# Fitting a minibinder to a RelE/ParE toxin

The site on this bacterial toxin, a member of the type II toxin-antitoxin RelE/ParE family, mixes oily side chains with acidic ones. A binder has to cover the oily patch while leaving the negative charges either water or a polar partner.

Target sequence: MNRRRVVFSPEAQADLLDLYEWIADAASPETAMAYIARVEQFISGFEIGAERGGRRDDVRPGLRTIGFERRLTIAFVVGEDVTILRVFYGGRNWEGALGSH

Starting minibinder, 82 residues: SKDQEKIEKVQKKYYKKLKKVVDERIAKLSKDDTLGIKVLRVFLKVLKRGKKLLAKGRTAEEIEKLIKKEFELFVRLIKRGR

Co-folded model of the target and the binder:
Amino acid sequence: MNRRRVVFSPEAQADLLDLYEWIADAASPETAMAYIARVEQFISGFEIGAERGGRRDDVRPGLRTIGFERRLTIAFVVGEDVTILRVFYGGRNWEGALGSH
Amino acid sequence: SKDQEKIEKVQKKYYKKLKKVVDERIAKLSKDDTLGIKVLRVFLKVLKRGKKLLAKGRTAEEIEKLIKKEFELFVRLIKRGR
Repeated sequence: MNRRRVVFSPEAQADLLDLYEWIADAASPETAMAYIARVEQFISGFEIGAERGGRRDDVRPGLRTIGFERRLTIAFVVGEDVTILRVFYGGRNWEGALGSH
Repeated sequence: SKDQEKIEKVQKKYYKKLKKVVDERIAKLSKDDTLGIKVLRVFLKVLKRGKKLLAKGRTAEEIEKLIKKEFELFVRLIKRGR
């Protein structure tokens, strides 16, 4: 069983900060903290099962995406580490943000 | 008010703590720290909610505990990167 470290790109870290801020404003800081904690827990599972989600090499070589609670699209790559590239909210045009071709 | 003054002191305390974390991060980076700047900006916005929370009936003690939890969250988020 391969165990990988899960790391976040600066953009993914910024995405989580934005998500926190949005939920805290729309609902409450406690709701926002709970939601971010669930997202972090979900992503922590990639340490042992990172080769999941849909492959989207057509968008970017090595790209994988997986949905979380039908609200987020988590974009990541699997190499020596699992690198979380972005965390997109809703059905946003994340393909444009990552592909740019 | 006395509660507002207490909250302002707590806000200043935790902003200084987070800025120290960000400054230490910048010292280790070979380029501008866009994430660190964003972390501080968002935290300031989060801290400014204290007046609204007090007006909505939260105690100064509850707000202080929340600020500490938010600080810990923001530190954790900034440290998850490479």

The binder's second helix runs along the target from Q13 to D25, while its third meets target F8, L17, Y20, M33 and E40. Each round changes the parent, meaning the best design so far. All structures and outcomes here are computed predictions, not measurements.

Round 1. After E to Q at position 70, is the binder predicted to attach better? Result: No, about as before, so the parent stays. On the third helix, glutamine keeps the hydrogen bond to target Y20 while its packing shifts from that ring to target M33. The negative charge seems dispensable.

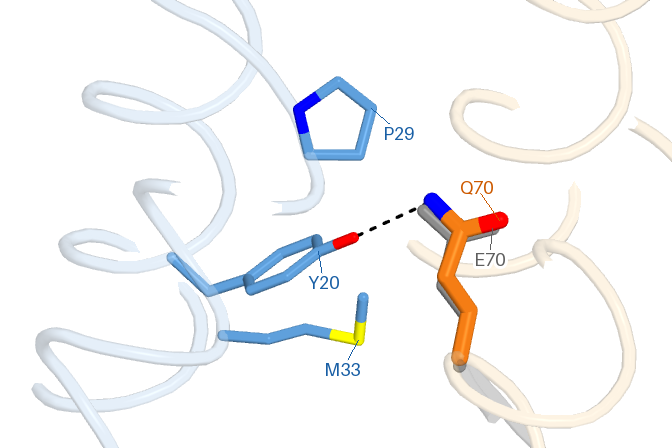
E to Q at position 70, with the old side chain gray, the new one orange, and target Y20, P29 and M33 blue. Here and below, any dashes link polar atoms that lie close in one sampled model; only those that persist from model to model count as bonds in the text.

Round 2. Would E in place of leucine, L to E at position 73, improve predicted binding? Result: No, a large setback. The third-helix leucine rests against target Y20, whereas the variant cannot be placed reliably on the target. A likely cause is the cost of burying a charge among oily residues, near acidic target E40.

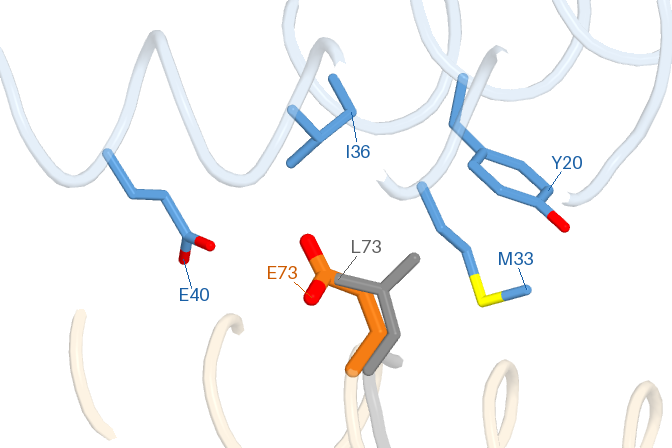
L to E at position 73, overlaid on the parent's pose beside target Y20, M33, I36 and E40.

Round 3. For modelled binding, is R to Q at position 49 an upgrade or a downgrade? Result: Neither, and the parent stays. This second-helix arginine touches target A24 and forms a salt bridge, a pairing of opposite charges, with target D25. Glutamine leans on target P29 instead, suggesting that the bridge is replaceable.

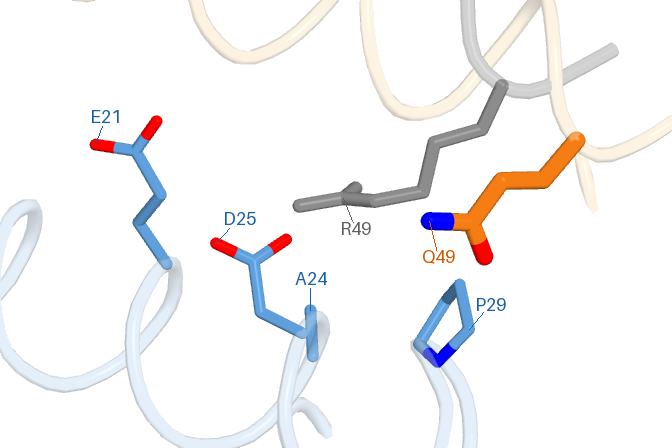
R to Q at position 49, near target E21, A24, D25 and P29.

Round 4. With L to N at position 77 and K to M at position 79, is the binder expected to attach better? Result: No, far less well. Binder L77 had packed against target L16 and L17 and made a backbone hydrogen bond to Q13, which binder K79 only grazed. Neither new residue holds a contact, and the binder sits differently. Losing leucine is the likelier cause, though the replacements are not tested separately.

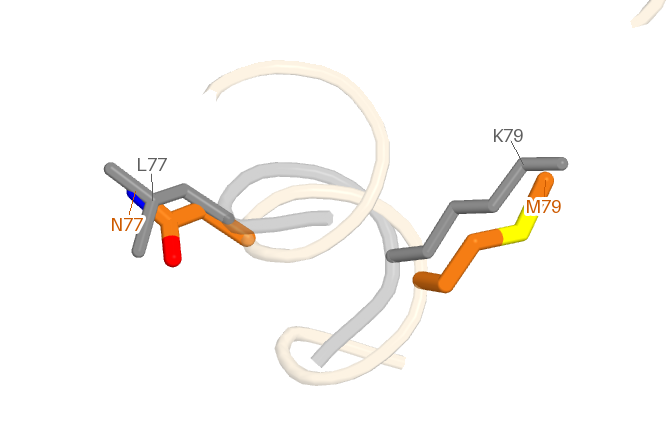
L to N at position 77 and K to M at position 79, with the parent overlaid on the variant's pose.

Round 5. Would K to F at position 38 improve computed binding? Result: No, a setback. The second-helix lysine touches target A14 and pairs with D18. Phenylalanine covers target A14, L17 and D18 but cannot form a salt bridge, so it probably shields the acid from water without compensating it.

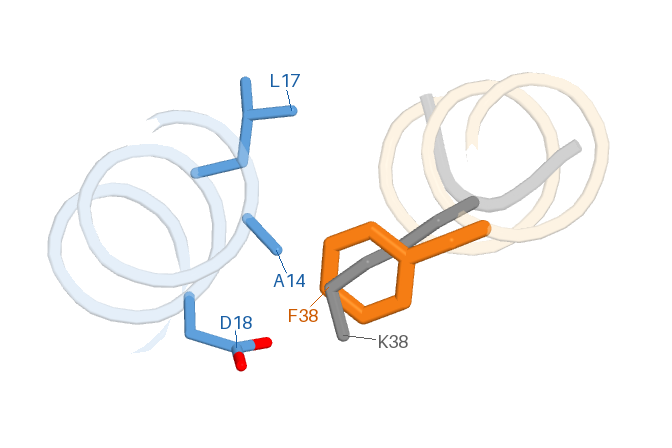
K to F at position 38, near target A14, L17 and D18.

Round 6. Is L to N at position 66 a predicted upgrade or downgrade? Result: A sideways move, not carried forward. This third-helix position gives up packing against target P29 for a hydrogen bond to target E30, apparently an even trade.

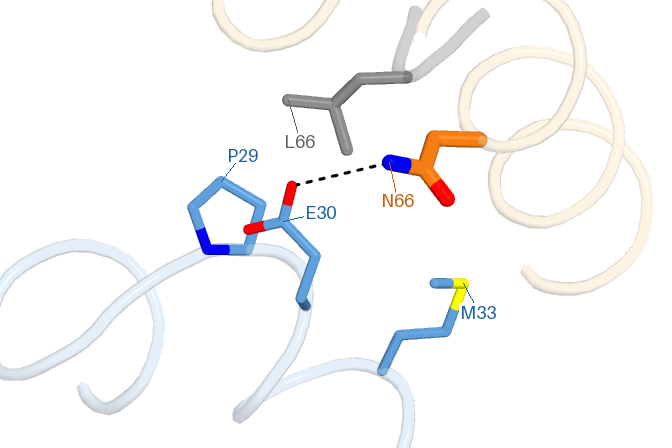
L to N at position 66, near target P29, E30 and M33.

Round 7. After L to M at position 35 and L to W at position 73, is attachment predicted to be better? Result: No, it is worse. On the second helix, methionine adds target L17 to leucine's contacts with Q13 and A14. Tryptophan reaches beyond target Y20 to L16, L17, M33 and I36, and hydrogen bonds to E40. Binder V39 and R49, however, lose their packing on target L17 and A24, respectively. The added bulk may disturb the neighboring fit.

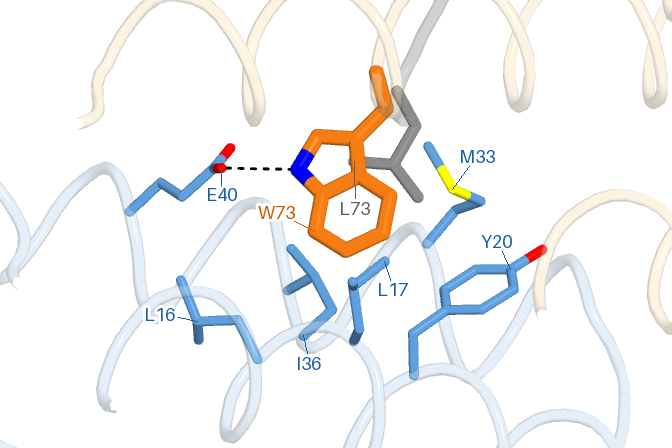
L to W at position 73, among target L16, L17, Y20, M33, I36 and E40.

Round 8. Would R to H at position 82 improve modelled binding? Result: No, a lateral change, so arginine stays. This terminal residue has no lasting contact, and histidine merely brushes target R5 and V7, probably too lightly to matter.

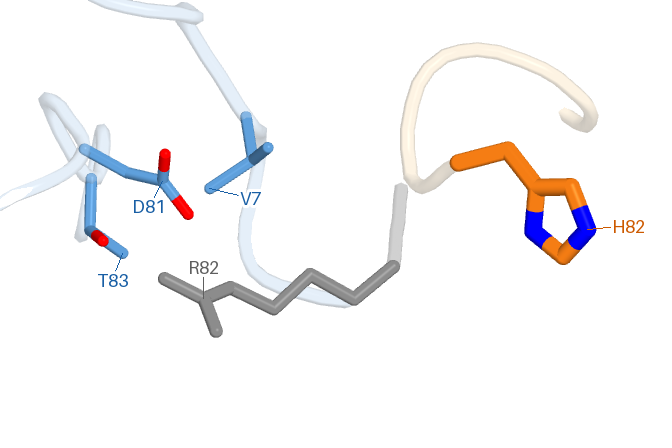
R to H at position 82, near target V7, D81 and T83.

Round 9. For predicted binding, is I to L at position 63 an upgrade or a downgrade? Result: An upgrade, and the new parent. Neither residue makes lasting contact with the target from this third-helix position. Elsewhere, binder R49 takes over the salt bridge to target E21 from K45, and binder E70 gains packing on target M33. The helices may settle differently, but direct contacts do not explain the gain.

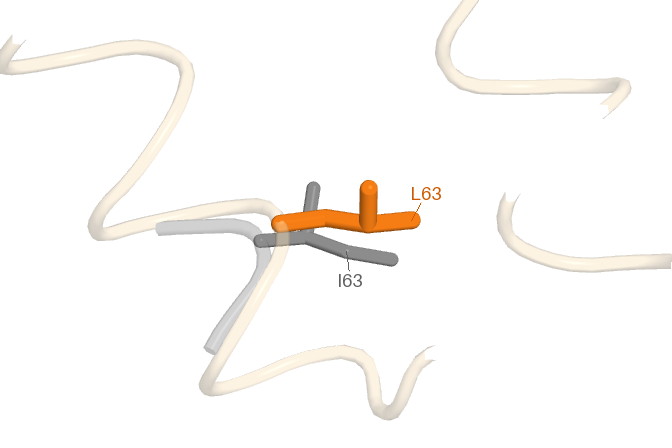
I to L at position 63, with no target residue close enough to draw.

Round 10. After E to D at position 70, is the binder expected to attach better? Result: No, less well. Aspartate keeps its hydrogen bond and packing with target Y20 but misses M33, and binder R49 loses its bridge to target E21. Since glutamine is tolerated here, length seems to matter more than charge.

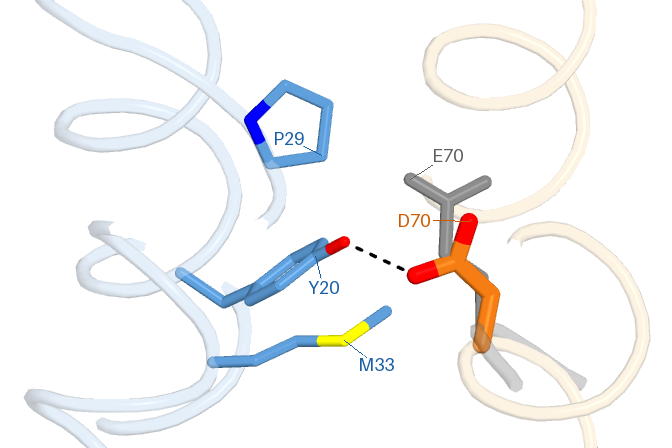
E to D at position 70, near target Y20, P29 and M33.

Round 11. Would V to W at position 42 improve computed binding? Result: No, a large setback. Both side chains lie against target E21, but with tryptophan, binder V39, V46 and R49 lose packing on target L17, Y20 and D25, respectively. The rigid ring may prop the second helix away.

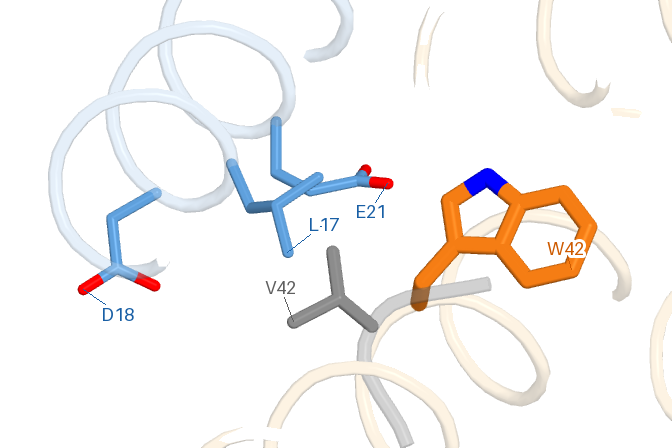
V to W at position 42, near target L17, D18 and E21.

Round 12. Is L to S at position 35 with I to E at position 78 a predicted upgrade or downgrade? Result: A steep downgrade. Binder L35 had covered target Q13 and A14, and I78 had made a backbone hydrogen bond to that same glutamine. No dependable binding arrangement emerges for the variant. Losing oily surface may be responsible, but neither replacement can be singled out.

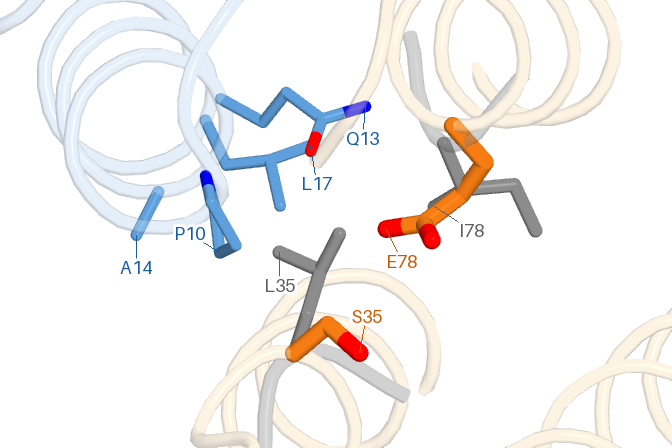
L to S at position 35 and I to E at position 78, overlaid on the parent's pose near target P10, Q13, A14 and L17.

Round 13. With E to G at position 70 and L to M at position 77, is modelled attachment better? Result: No, far worse. Methionine preserves leucine's contacts with target Q13, L16 and L17. Glycine loses target Y20 entirely and scarcely reaches M33. It also tends to destabilize helices, making it the likelier, though unproven, cause.

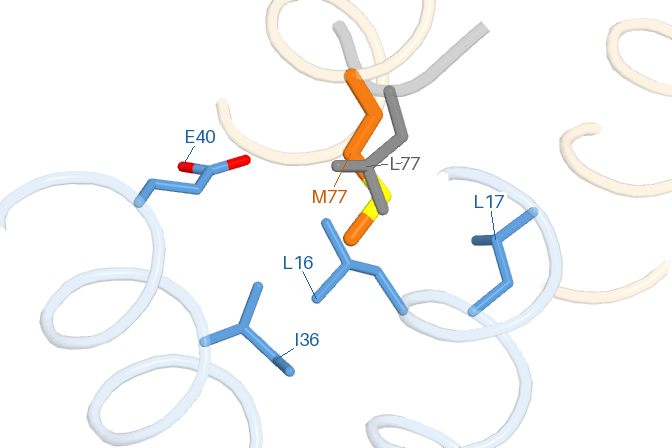
L to M at position 77, near target L16, L17, I36 and E40.

Round 14. Would R to L at position 49 with K to Y at position 69 improve predicted binding? Result: No, a large setback. Leucine trades arginine's contacts, including bridges to target E21 and D25, for packing on P29. Tyrosine, on the third helix, touches target M33 as lysine did, while binder E70 loses packing on target Y20. The contacts do not settle which replacement does the damage.

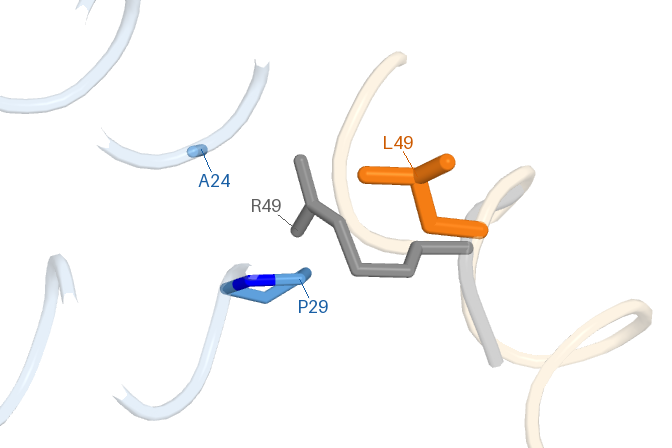
R to L at position 49 near target A24 and P29, with the parent overlaid on the variant's pose.

Round 15. For computed binding, is R to M at position 49 an upgrade or a downgrade? Result: Neither, so the parent stays. Methionine forfeits the bridges to target E21 and D25 but lies along A24, D25 and P29. Binder K45 pairs with target E21 again, which may compensate.

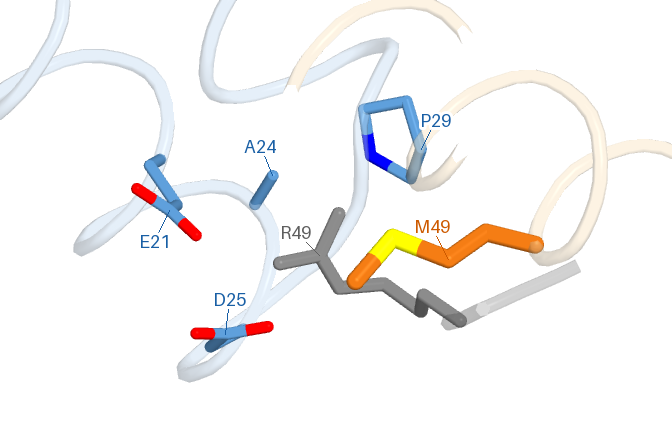
R to M at position 49, near target E21, A24, D25 and P29.

Round 16. After K to R at position 45 and E to Q at position 70, is the binder predicted to attach better? Result: Yes, and both enter the parent. On the second helix, arginine forms a salt bridge with target E21, which lysine only rested against. Glutamine keeps the hydrogen bond to target Y20 but loses packing on Y20 and M33. Its neutral showing in round 1 points toward arginine as the contributor, although that was a different parent.

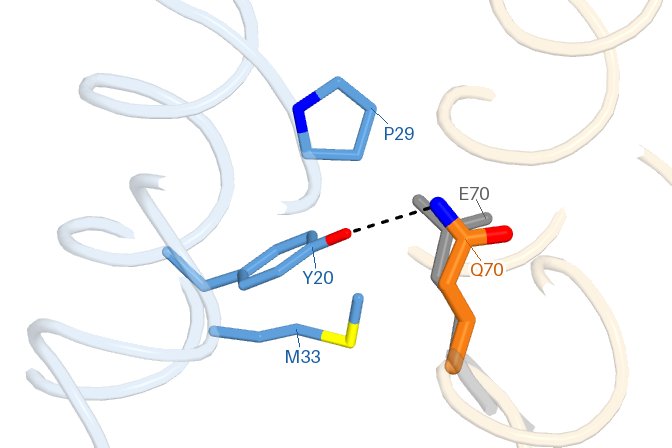
E to Q at position 70, beside target Y20, P29 and M33.

Round 17. Would V to R at position 42 improve modelled binding? Result: Yes, an improvement, and it is kept. Valine only touched target E21. Arginine bridges target D18 and E21, lies against L17 and hydrogen bonds to the backbone of A14, while binder L35 shifts toward target P10 and E11. Unlike tryptophan, arginine offers a flexible stalk and a positive tip, which plausibly suit an oily spot flanked by acids.

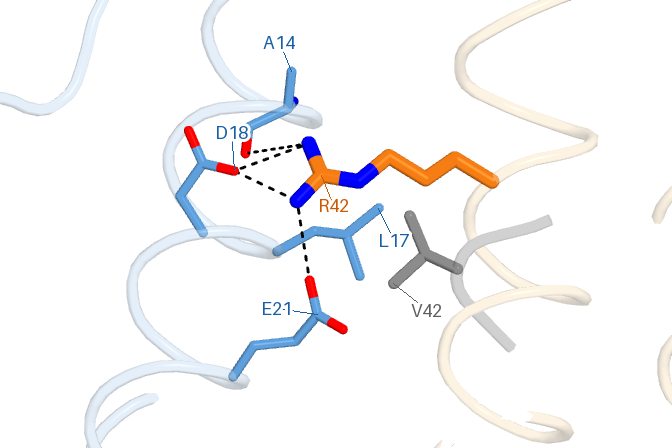
V to R at position 42 near target A14, L17, D18 and E21, with the parent overlaid on the variant's pose.

The best design comes from round 17 and carries R42, R45, L63 and Q70. It is predicted to bind far better than the start, with a confidently modelled interface.

Final sequence: SKDQEKIEKVQKKYYKKLKKVVDERIAKLSKDDTLGIKVLRRFLRVLKRGKKLLAKGRTAEELEKLIKKQFELFVRLIKRGR

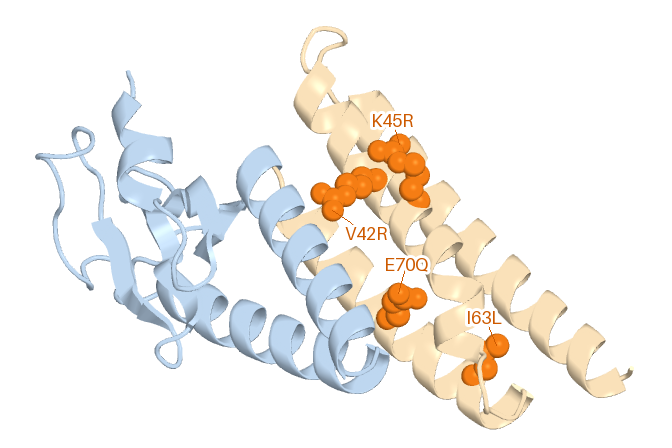
The final complex, with the target pale blue, the binder pale orange and the changed side chains as orange spheres.

The predictions favor an oily center of moderate bulk. Binder F43, V46 and F74 gather around target L17, while binder L73 and L77 together cover target F8, M33 and I36. Position 70 does best with a hydrogen-bond partner for target Y20 that has the reach of glutamine or glutamate. Away from the contact surface, leucine is preferred to isoleucine at 63.

Around that center, the predictions favor flexible positive side chains. Binder R42 pairs with target D18 and E21, binder R58 with target E30, and binder R76 and R80 with target E40. R80 also hydrogen bonds to the target's backbone at V6 and F8. Binder R45 arrives in a favorable pair, though its bridge is absent from the final model. Positions 49, 66 and 82 tolerate the single replacements tried.

The changes to avoid are an acid at 73, aromatic rings at 38 or 42, a shortened side chain at 70 and, judging only from paired replacements, polar residues at 35, 77 or 78. Extra contacts alone do not ensure better predicted binding.